Client: What surface of the target does this binder cover?

Consultant: The nanobody covers a helix, the loop after it and the neighbouring strands of an acylphosphatase from Candidatus Methanollivieraceae. All structures and outcomes here are computed, not measured.

Client: These are the sequences, each numbered sequentially rather than by an antibody scheme.

Target: MRLKAMISGRVHDIGYRVFLTNIALEFGTDRFNVFNTFMEGKESVVCLIDAEEEILNALKERINTQIPDGVIIEEIKYADYKNTVPPIERCMQVLKNRRFLACENVPQQNVSFCVHQIRDLIAFSRHEIKDFVAYANL

Starting nanobody: EVQLQESGGGLVQAGGSLRLSCAASGSTSNIVQMGWYRQAPGKQREVVAVITSGGRTNYVDSVKGRFTISRDNAKNTVYLQMNSLKPEDTAVYYCNVRKWSGNSYSEWGKGTLVTVSS

Predicted complex (target, then binder):
């Protein structure tokens, strides 16, 4: 089943897309995308998910009940999604690349802090964390 | 269905304090978030503060350090302590609950007026 979740509130630039991606990875979801937009002038995040109904229901529950620090959810709307949902690896790569670029210009003494920030934002795959740590040390 | 009863609004001078209360009754078992919103004349309603059922709090930047949201779980009541009030805090304040039972649903209070005079 394909689902679109539209989450409005204080949801931009505070790590919320990474948080949602990590939830999707925890449930083994392989068709997932997440992106920022504006709806009716309000900050919004859109999640696209293609999964079994049991997984979709579990994801909805987590989104509604587990809210990270700094995030304010004002409204959540759900709709059936008509289009193909891309592989989760695509949005993981986009989120990693944004944080790698931010870290390339940090002073050398702050590399360890940047690695911790990236680890918190990157999807939870141990393999990808190892690759980023190697990159950041160069 | 949840019924929300707000209280504590009124007229106060700048620098003063007010405490808003909102008691929730009825079907309260699926409440995942309670909060306060406000709407000034001619403006869109905006979030002020929220508290999750687990006790995590979040605030809009303009009220951080001045306003405190808290919850009494035994009474299903949410409070907003408003200190160091400014004229720009003048608005109708609405209690809100967000519920989860397979769908996300919000319920709203009728609002209580807060007027801050200079």
């Amino acid at each position: 089943m394909r689902l679109k979740a539209m989450i409005s509130g204080r949801v931009h630039d505070i790590g919320y897309r990474v948080f949602l991606t990590n939830i999707a990875l925890e449930f083994g979801t392989d068709r997932f995308n997440v992106f920022n937009t504006f709806m009716e002038g309000k900050e919004s995040v859109v999640c696209l998910i293609d999964a079994e109904e049991e997984i979709l229901n579990a994801l909805k529950e987590r989104i509604n009940t587990q809210i990270p620090d700094g995030v304010i959810i004002e409204e959540i709307k759900y709709a059936d999604y008509k289009n193909t949902v891309p592989p989760i690896e695509r949005c993981m790569q986009v989120l990693k690349n944004r944080r790698f670029l931010a870290c390339e210009n940090v002073p050398q003494q702050n590399v360890s802090f940047c690695v911790h920030q990236i680890r918190d934002l990157i999807a939870f795959s141990r393999h990808e964390i190892k690759d980023f740590v190697a990159y950041a040390n160069l | 269905e949840v019924q929300l009863q707000e209280s504590g609004g009124g007229l106060v001078q700048a620098g003063g304090s007010l405490r808003l209360s909102c008691a929730a009754s009825g079907s309260t078992s699926n409440i995942v978030q309670m909060g306060w919103y406000r709407q000034a004349p001619g403006k869109q309603r905006e979030v002020v503060a929220v508290i999750t059922s687990g006790g995590r709090t979040n605030y809009v930047d303009s009220v951080k350090g001045r306003f405190t949201i808290s919850r009494d779980n035994a009474k299903n009541t949410v409070y907003l302590q408003m200190n160091s009030l400014k004229p720009e805090d003048t608005a109708v304040y609405y209690c809100n609950v967000r519920k989860w039972s397979g769908n996300s649903y919000s319920e709203w209070g009728k609002g209580t007026l807060v007027t801050v005079s200079s």

Is predicted binding enhanced by V50F?

Consultant: No, greatly diminished. The binder's Val50, in CDR2, rests against target Ile72. With phenylalanine, no reliable binding arrangement emerges, perhaps because the ring is too large for that space.

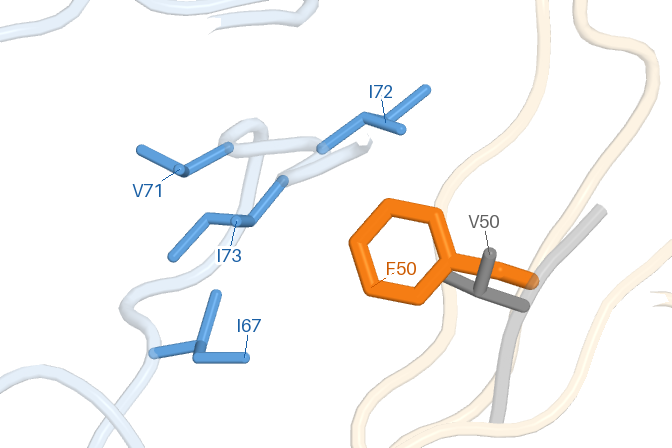
V50F near target Ile67, Val71, Ile72 and Ile73, with the old side chain gray, the new one orange and target residues blue. Throughout, dashed lines are the polar contacts of just the one model drawn; the discussion ignores those that don't recur across predictions.

Client: In the model, does R98E with S104L tighten or loosen the complex?

Consultant: It loosens it severely. In CDR3, Arg98 hydrogen-bonds to target Asn64, including its backbone, and lies against Ile73; Ser104 also bonds to Asn64. The variant cannot be placed with confidence. Losing those hydrogen-bond donors is a plausible cause, though the two substitutions cannot be separated.

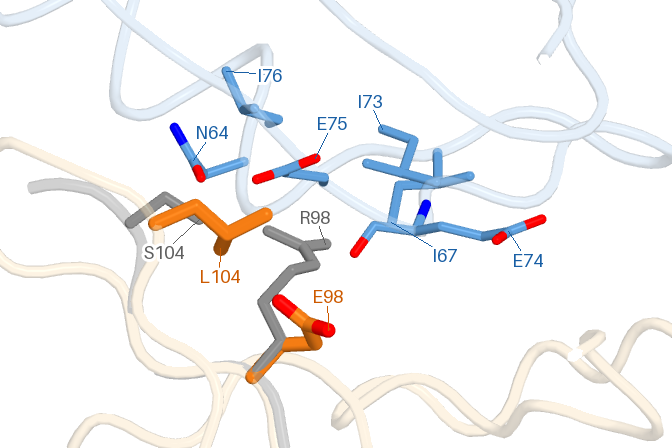
R98E and S104L overlaid on the parent's pose, near target Asn64, Ile73 and Ile76.

Client: How is S104D predicted to fare against the parent?

Consultant: About equally, so the parent stays. Aspartate gives up serine's hydrogen bond and only grazes target Asn64 and Ile76. The binder's Arg98 also loses its bond to the Asn64 backbone, while its Trp100 gains one to Glu61, which may compensate.

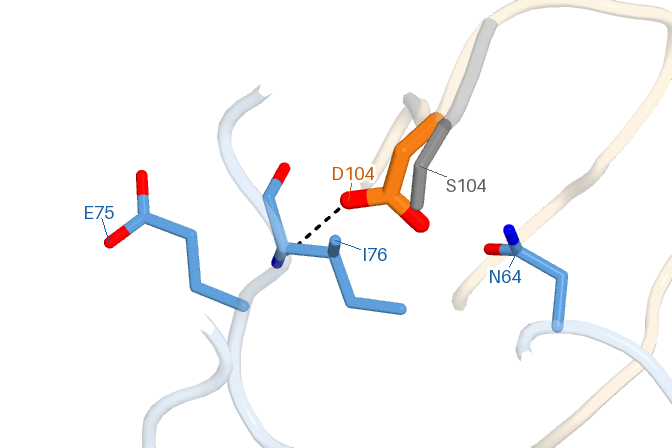
S104D beside target Asn64, Glu75 and Ile76.

Client: Classify the predicted effect of Y59A on affinity: enhancing, neutral or detrimental?

Consultant: Enhancing, and this design becomes the parent. Tyrosine and alanine at this CDR2 position both just brush target Arg10 and Ile72, so the contacts do not explain the gain.

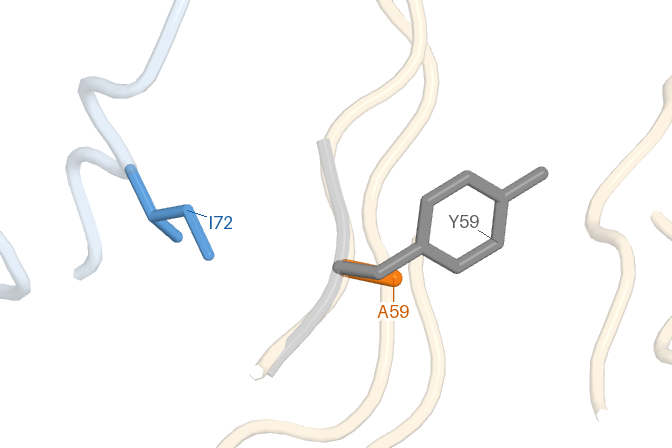
Y59A beside target Ile72.

Client: Does Q33N enhance predicted binding?

Consultant: No, it diminishes it sharply. Gln33, in CDR1, hydrogen-bonds to the backbone of target Ile73, and the variant has no dependable pose. Asparagine keeps the amide but is one carbon shorter, so it probably cannot reach the strand.

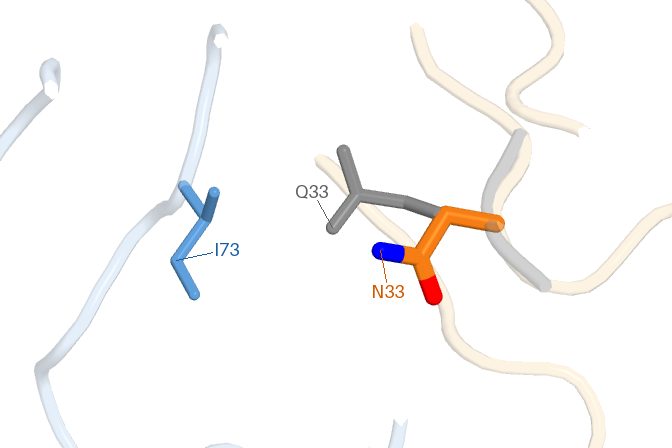
Q33N overlaid on the parent's pose, near target Ile73.

Client: Does S106R tighten or loosen the modelled complex?

Consultant: It loosens it. Ser106, in CDR3, makes only glancing contact with target Glu74, whereas arginine hydrogen-bonds to its backbone. The contacts leave the loss unexplained, but an extra hydrogen bond clearly does not guarantee a better design.

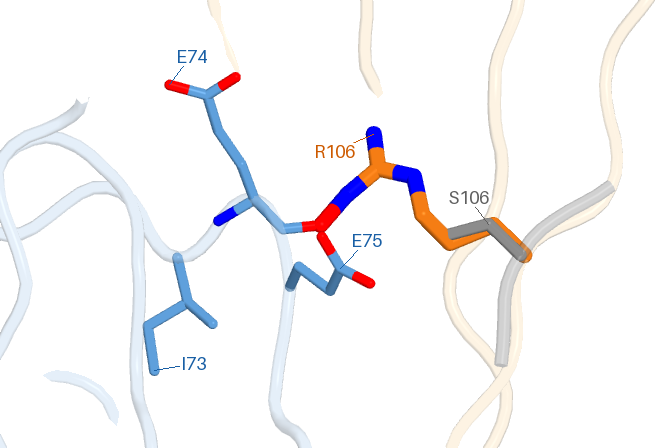
S106R beside target Ile73, Glu74 and Glu75.

Client: How does V32I with W100Y compare with the parent in the predictions?

Consultant: It fares worse. Val32, in CDR1, skims target Asn64 and Thr65, while Trp100, in CDR3, lies along the helix at Lys60, Glu61 and Asn64. One side chain grows and the other shrinks, and the resulting placement is uncertain. This design alone cannot tell us which matters.

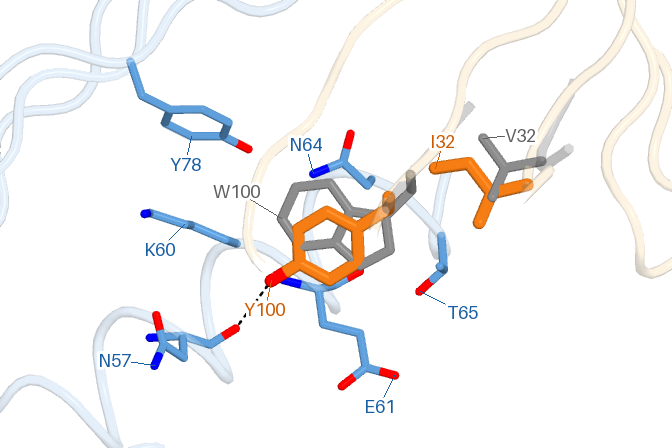
V32I and W100Y near target Lys60, Glu61, Asn64 and Thr65.

Client: How would you classify the predicted effect of R56K?

Consultant: Neutral, so arginine stays. Arg56, in CDR2, hydrogen-bonds to the backbone of target Ile67 and forms a salt bridge with Asp69. Lysine keeps both and also leans on Asp69, while the binder's Arg98 picks up contact with Ile73. Either long, positive side chain seems to suit this loop.

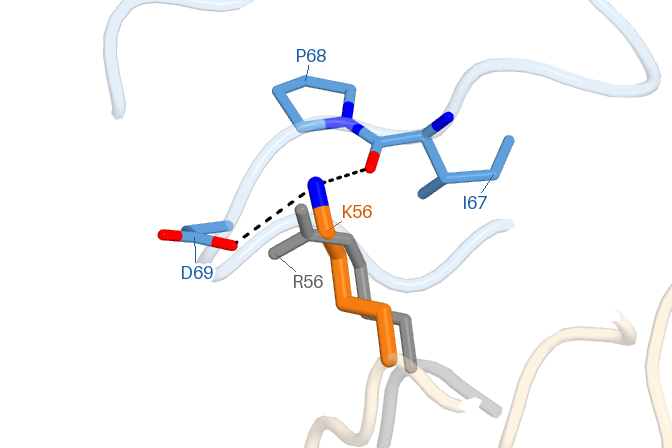
R56K beside target Ile67, Pro68 and Asp69.

Client: Is binding expected to be enhanced by V32Y?

Consultant: No, strongly diminished. Valine only lightly touches target Asn64 and Thr65, yet tyrosine leaves no credible pose. There may be little room between CDR1 and the helix, which would also fit the design containing V32I.

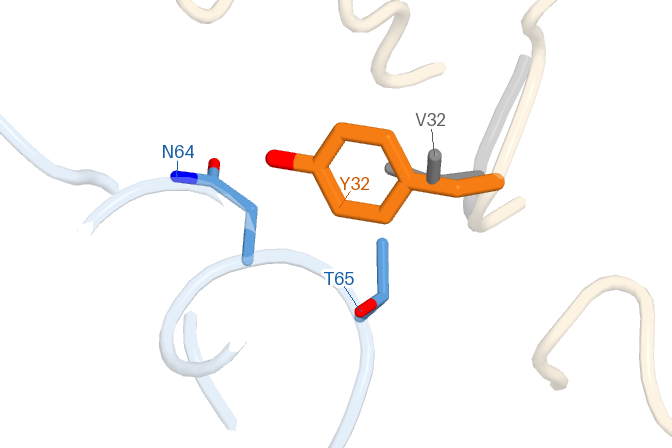
V32Y overlaid on the parent's pose, near target Asn64 and Thr65.

Client: Does N58Y with G102Y tighten or loosen the computed complex?

Consultant: It loosens it greatly. Asn58, in CDR2, hydrogen-bonds to the backbones of target Gly70 and Val71 and sits against Gly70 and Ile72. Gly102, in CDR3, grazes Lys60. With two tyrosines, the model settles on no trustworthy arrangement. The first could disrupt those bonds and the second could crowd the helix, but neither is isolated.

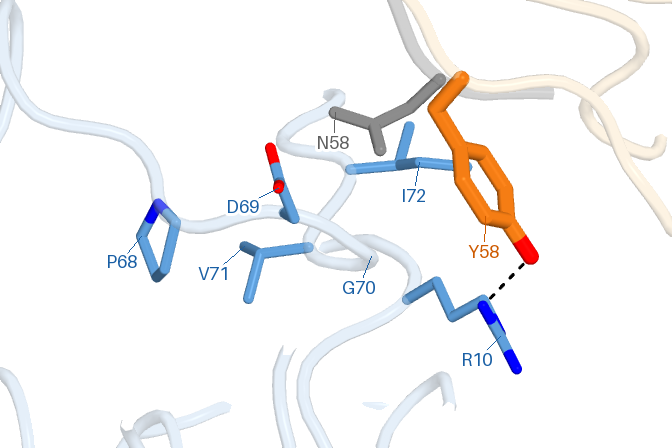
N58Y near target Gly70, Val71 and Ile72.

Client: How does S104K fare against the parent in the model?

Consultant: Far worse. Serine hydrogen-bonds to target Asn64, while the lysine variant cannot be positioned reliably. Since aspartate loses that bond without a net penalty, the likelier problem is lysine's length or its positive charge.

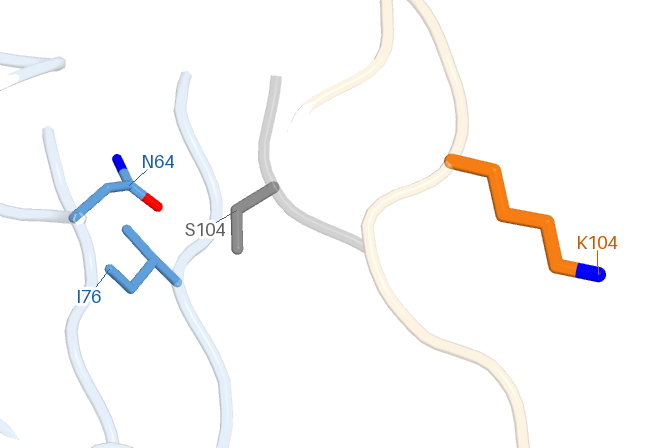
S104K overlaid on the parent's pose, near target Asn64 and Ile76.

Client: Is A59D with W100Y predicted to be enhancing, neutral or detrimental?

Consultant: Enhancing, and both substitutions enter the parent. Where Ala59 only brushes target Arg10 and Ile72, Asp59 hydrogen-bonds to Arg10 through its own backbone. Tyr100 covers Lys60, Glu61 and Asn64 as tryptophan does, and the binder's Gly102 gains a backbone hydrogen bond to Lys60. Neither substitution can take sole credit, although tolerance of tyrosine here casts suspicion on V32I in the earlier pair.

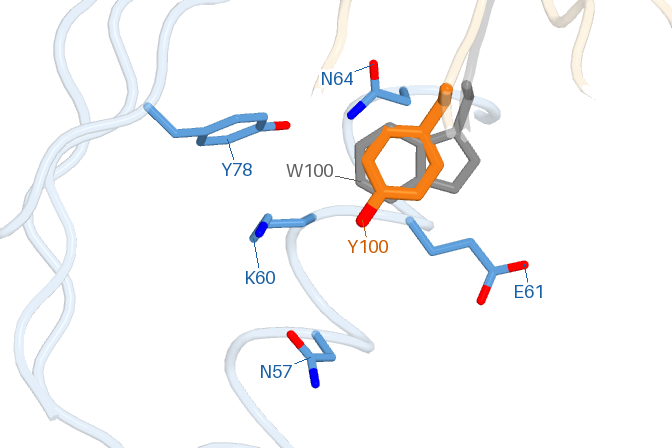
W100Y beside target Lys60, Glu61 and Asn64.

Client: Does T57A enhance computed binding?

Consultant: Yes, and this design is the new parent. Thr57, in CDR2, has no consistent target contact, and alanine hardly reaches Asp69. However, the neighbouring Arg56 now rests against Asp69, so the smaller residue may let CDR2 settle closer. The gain comes despite the binder's Lys64 approaching the similarly charged target Arg10.

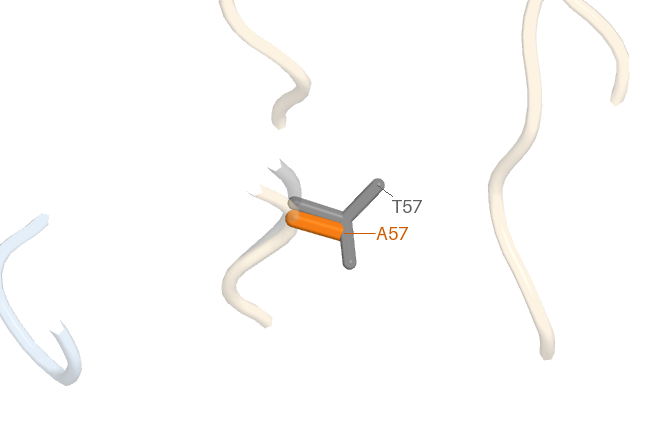
T57A, with no target residue close enough to be drawn.

Client: On this parent, does Q33N tighten or loosen the modelled complex?

Consultant: It loosens it greatly, as before. Asparagine loses the hydrogen bond to the target's Ile73 backbone and merely skims Ile67 and Ile73. The binder also loses the contacts of Val32 with Thr65, Arg56 with Pro68 and Gly102 with Lys60. Glutamine's reach seems to help seat all three CDRs.

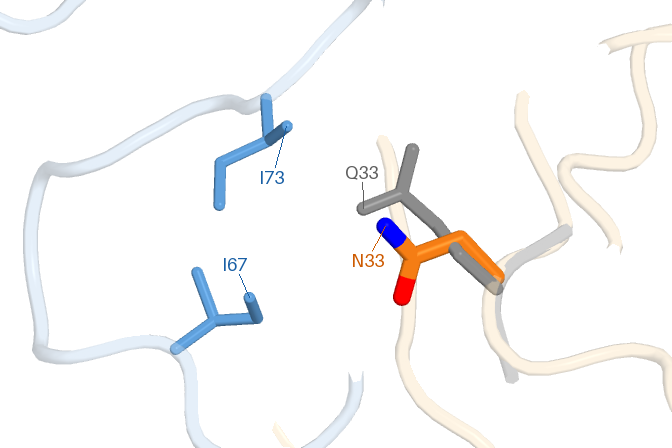
Q33N beside target Ile67 and Ile73.

Client: How is R56S with R98L expected to fare against the parent?

Consultant: Far worse. Ser56 hydrogen-bonds to target Asp69 but loses the salt bridge, the bond to Ile67 and the packing along the loop. Leu98 still touches Ile73 but cannot hydrogen-bond to Asn64. CDR3 appears to slide toward the strand: Asn103 and Ser104 gain bonds to the backbones of target Tyr78 and Ile76, while Tyr100 loses Lys60 and Glu61, and Gly102 loses Lys60. The new contacts do not make up for the losses, and either substitution could be responsible.

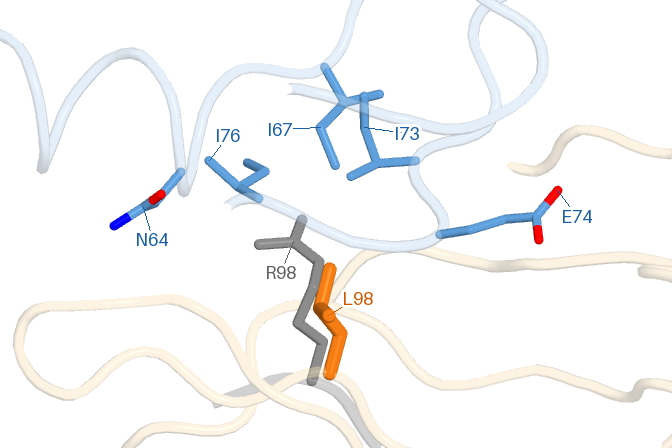
R98L near target Asn64, Ile73 and Ile76.

Client: Which design is best overall?

Consultant: The one carrying T57A, Y59D and W100Y. It is predicted to bind far better than the start, with moderate confidence in its interface.

Final nanobody: EVQLQESGGGLVQAGGSLRLSCAASGSTSNIVQMGWYRQAPGKQREVVAVITSGGRANDVDSVKGRFTISRDNAKNTVYLQMNSLKPEDTAVYYCNVRKYSGNSYSEWGKGTLVTVSS

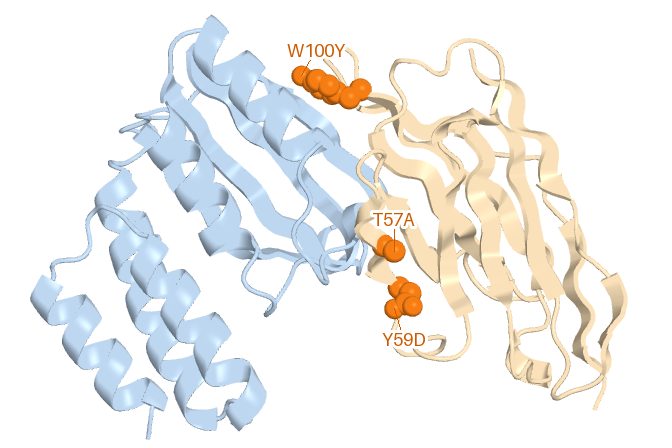
The whole final complex, with the target pale blue, the binder pale orange and side chains differing from the start as orange spheres.

Client: What does this target want from a binder?

Consultant: The predictions favor polar side chains that reach its exposed backbone: the binder's Gln33 to Ile73, Asn58 to Gly70 and Val71, and Arg98 to Asn64. They favor arginine or lysine at binder position 56 for target Asp69, and an aromatic ring at 100 along the helix. The binder's Val47 and Val50 cover target Ile72, its Tyr37 meets Glu74, and its Asp61 pairs with Arg10, though of these only Val50 is varied. Alanine suits binder position 57, alanine or aspartate 59, and serine or aspartate 104.

They disfavor large rings at binder positions 32 and 50, a shorter amide at 33, lysine at 104 and arginine at 106. Replacing Asn58 or Arg98 also looks risky, although that evidence comes only from paired substitutions.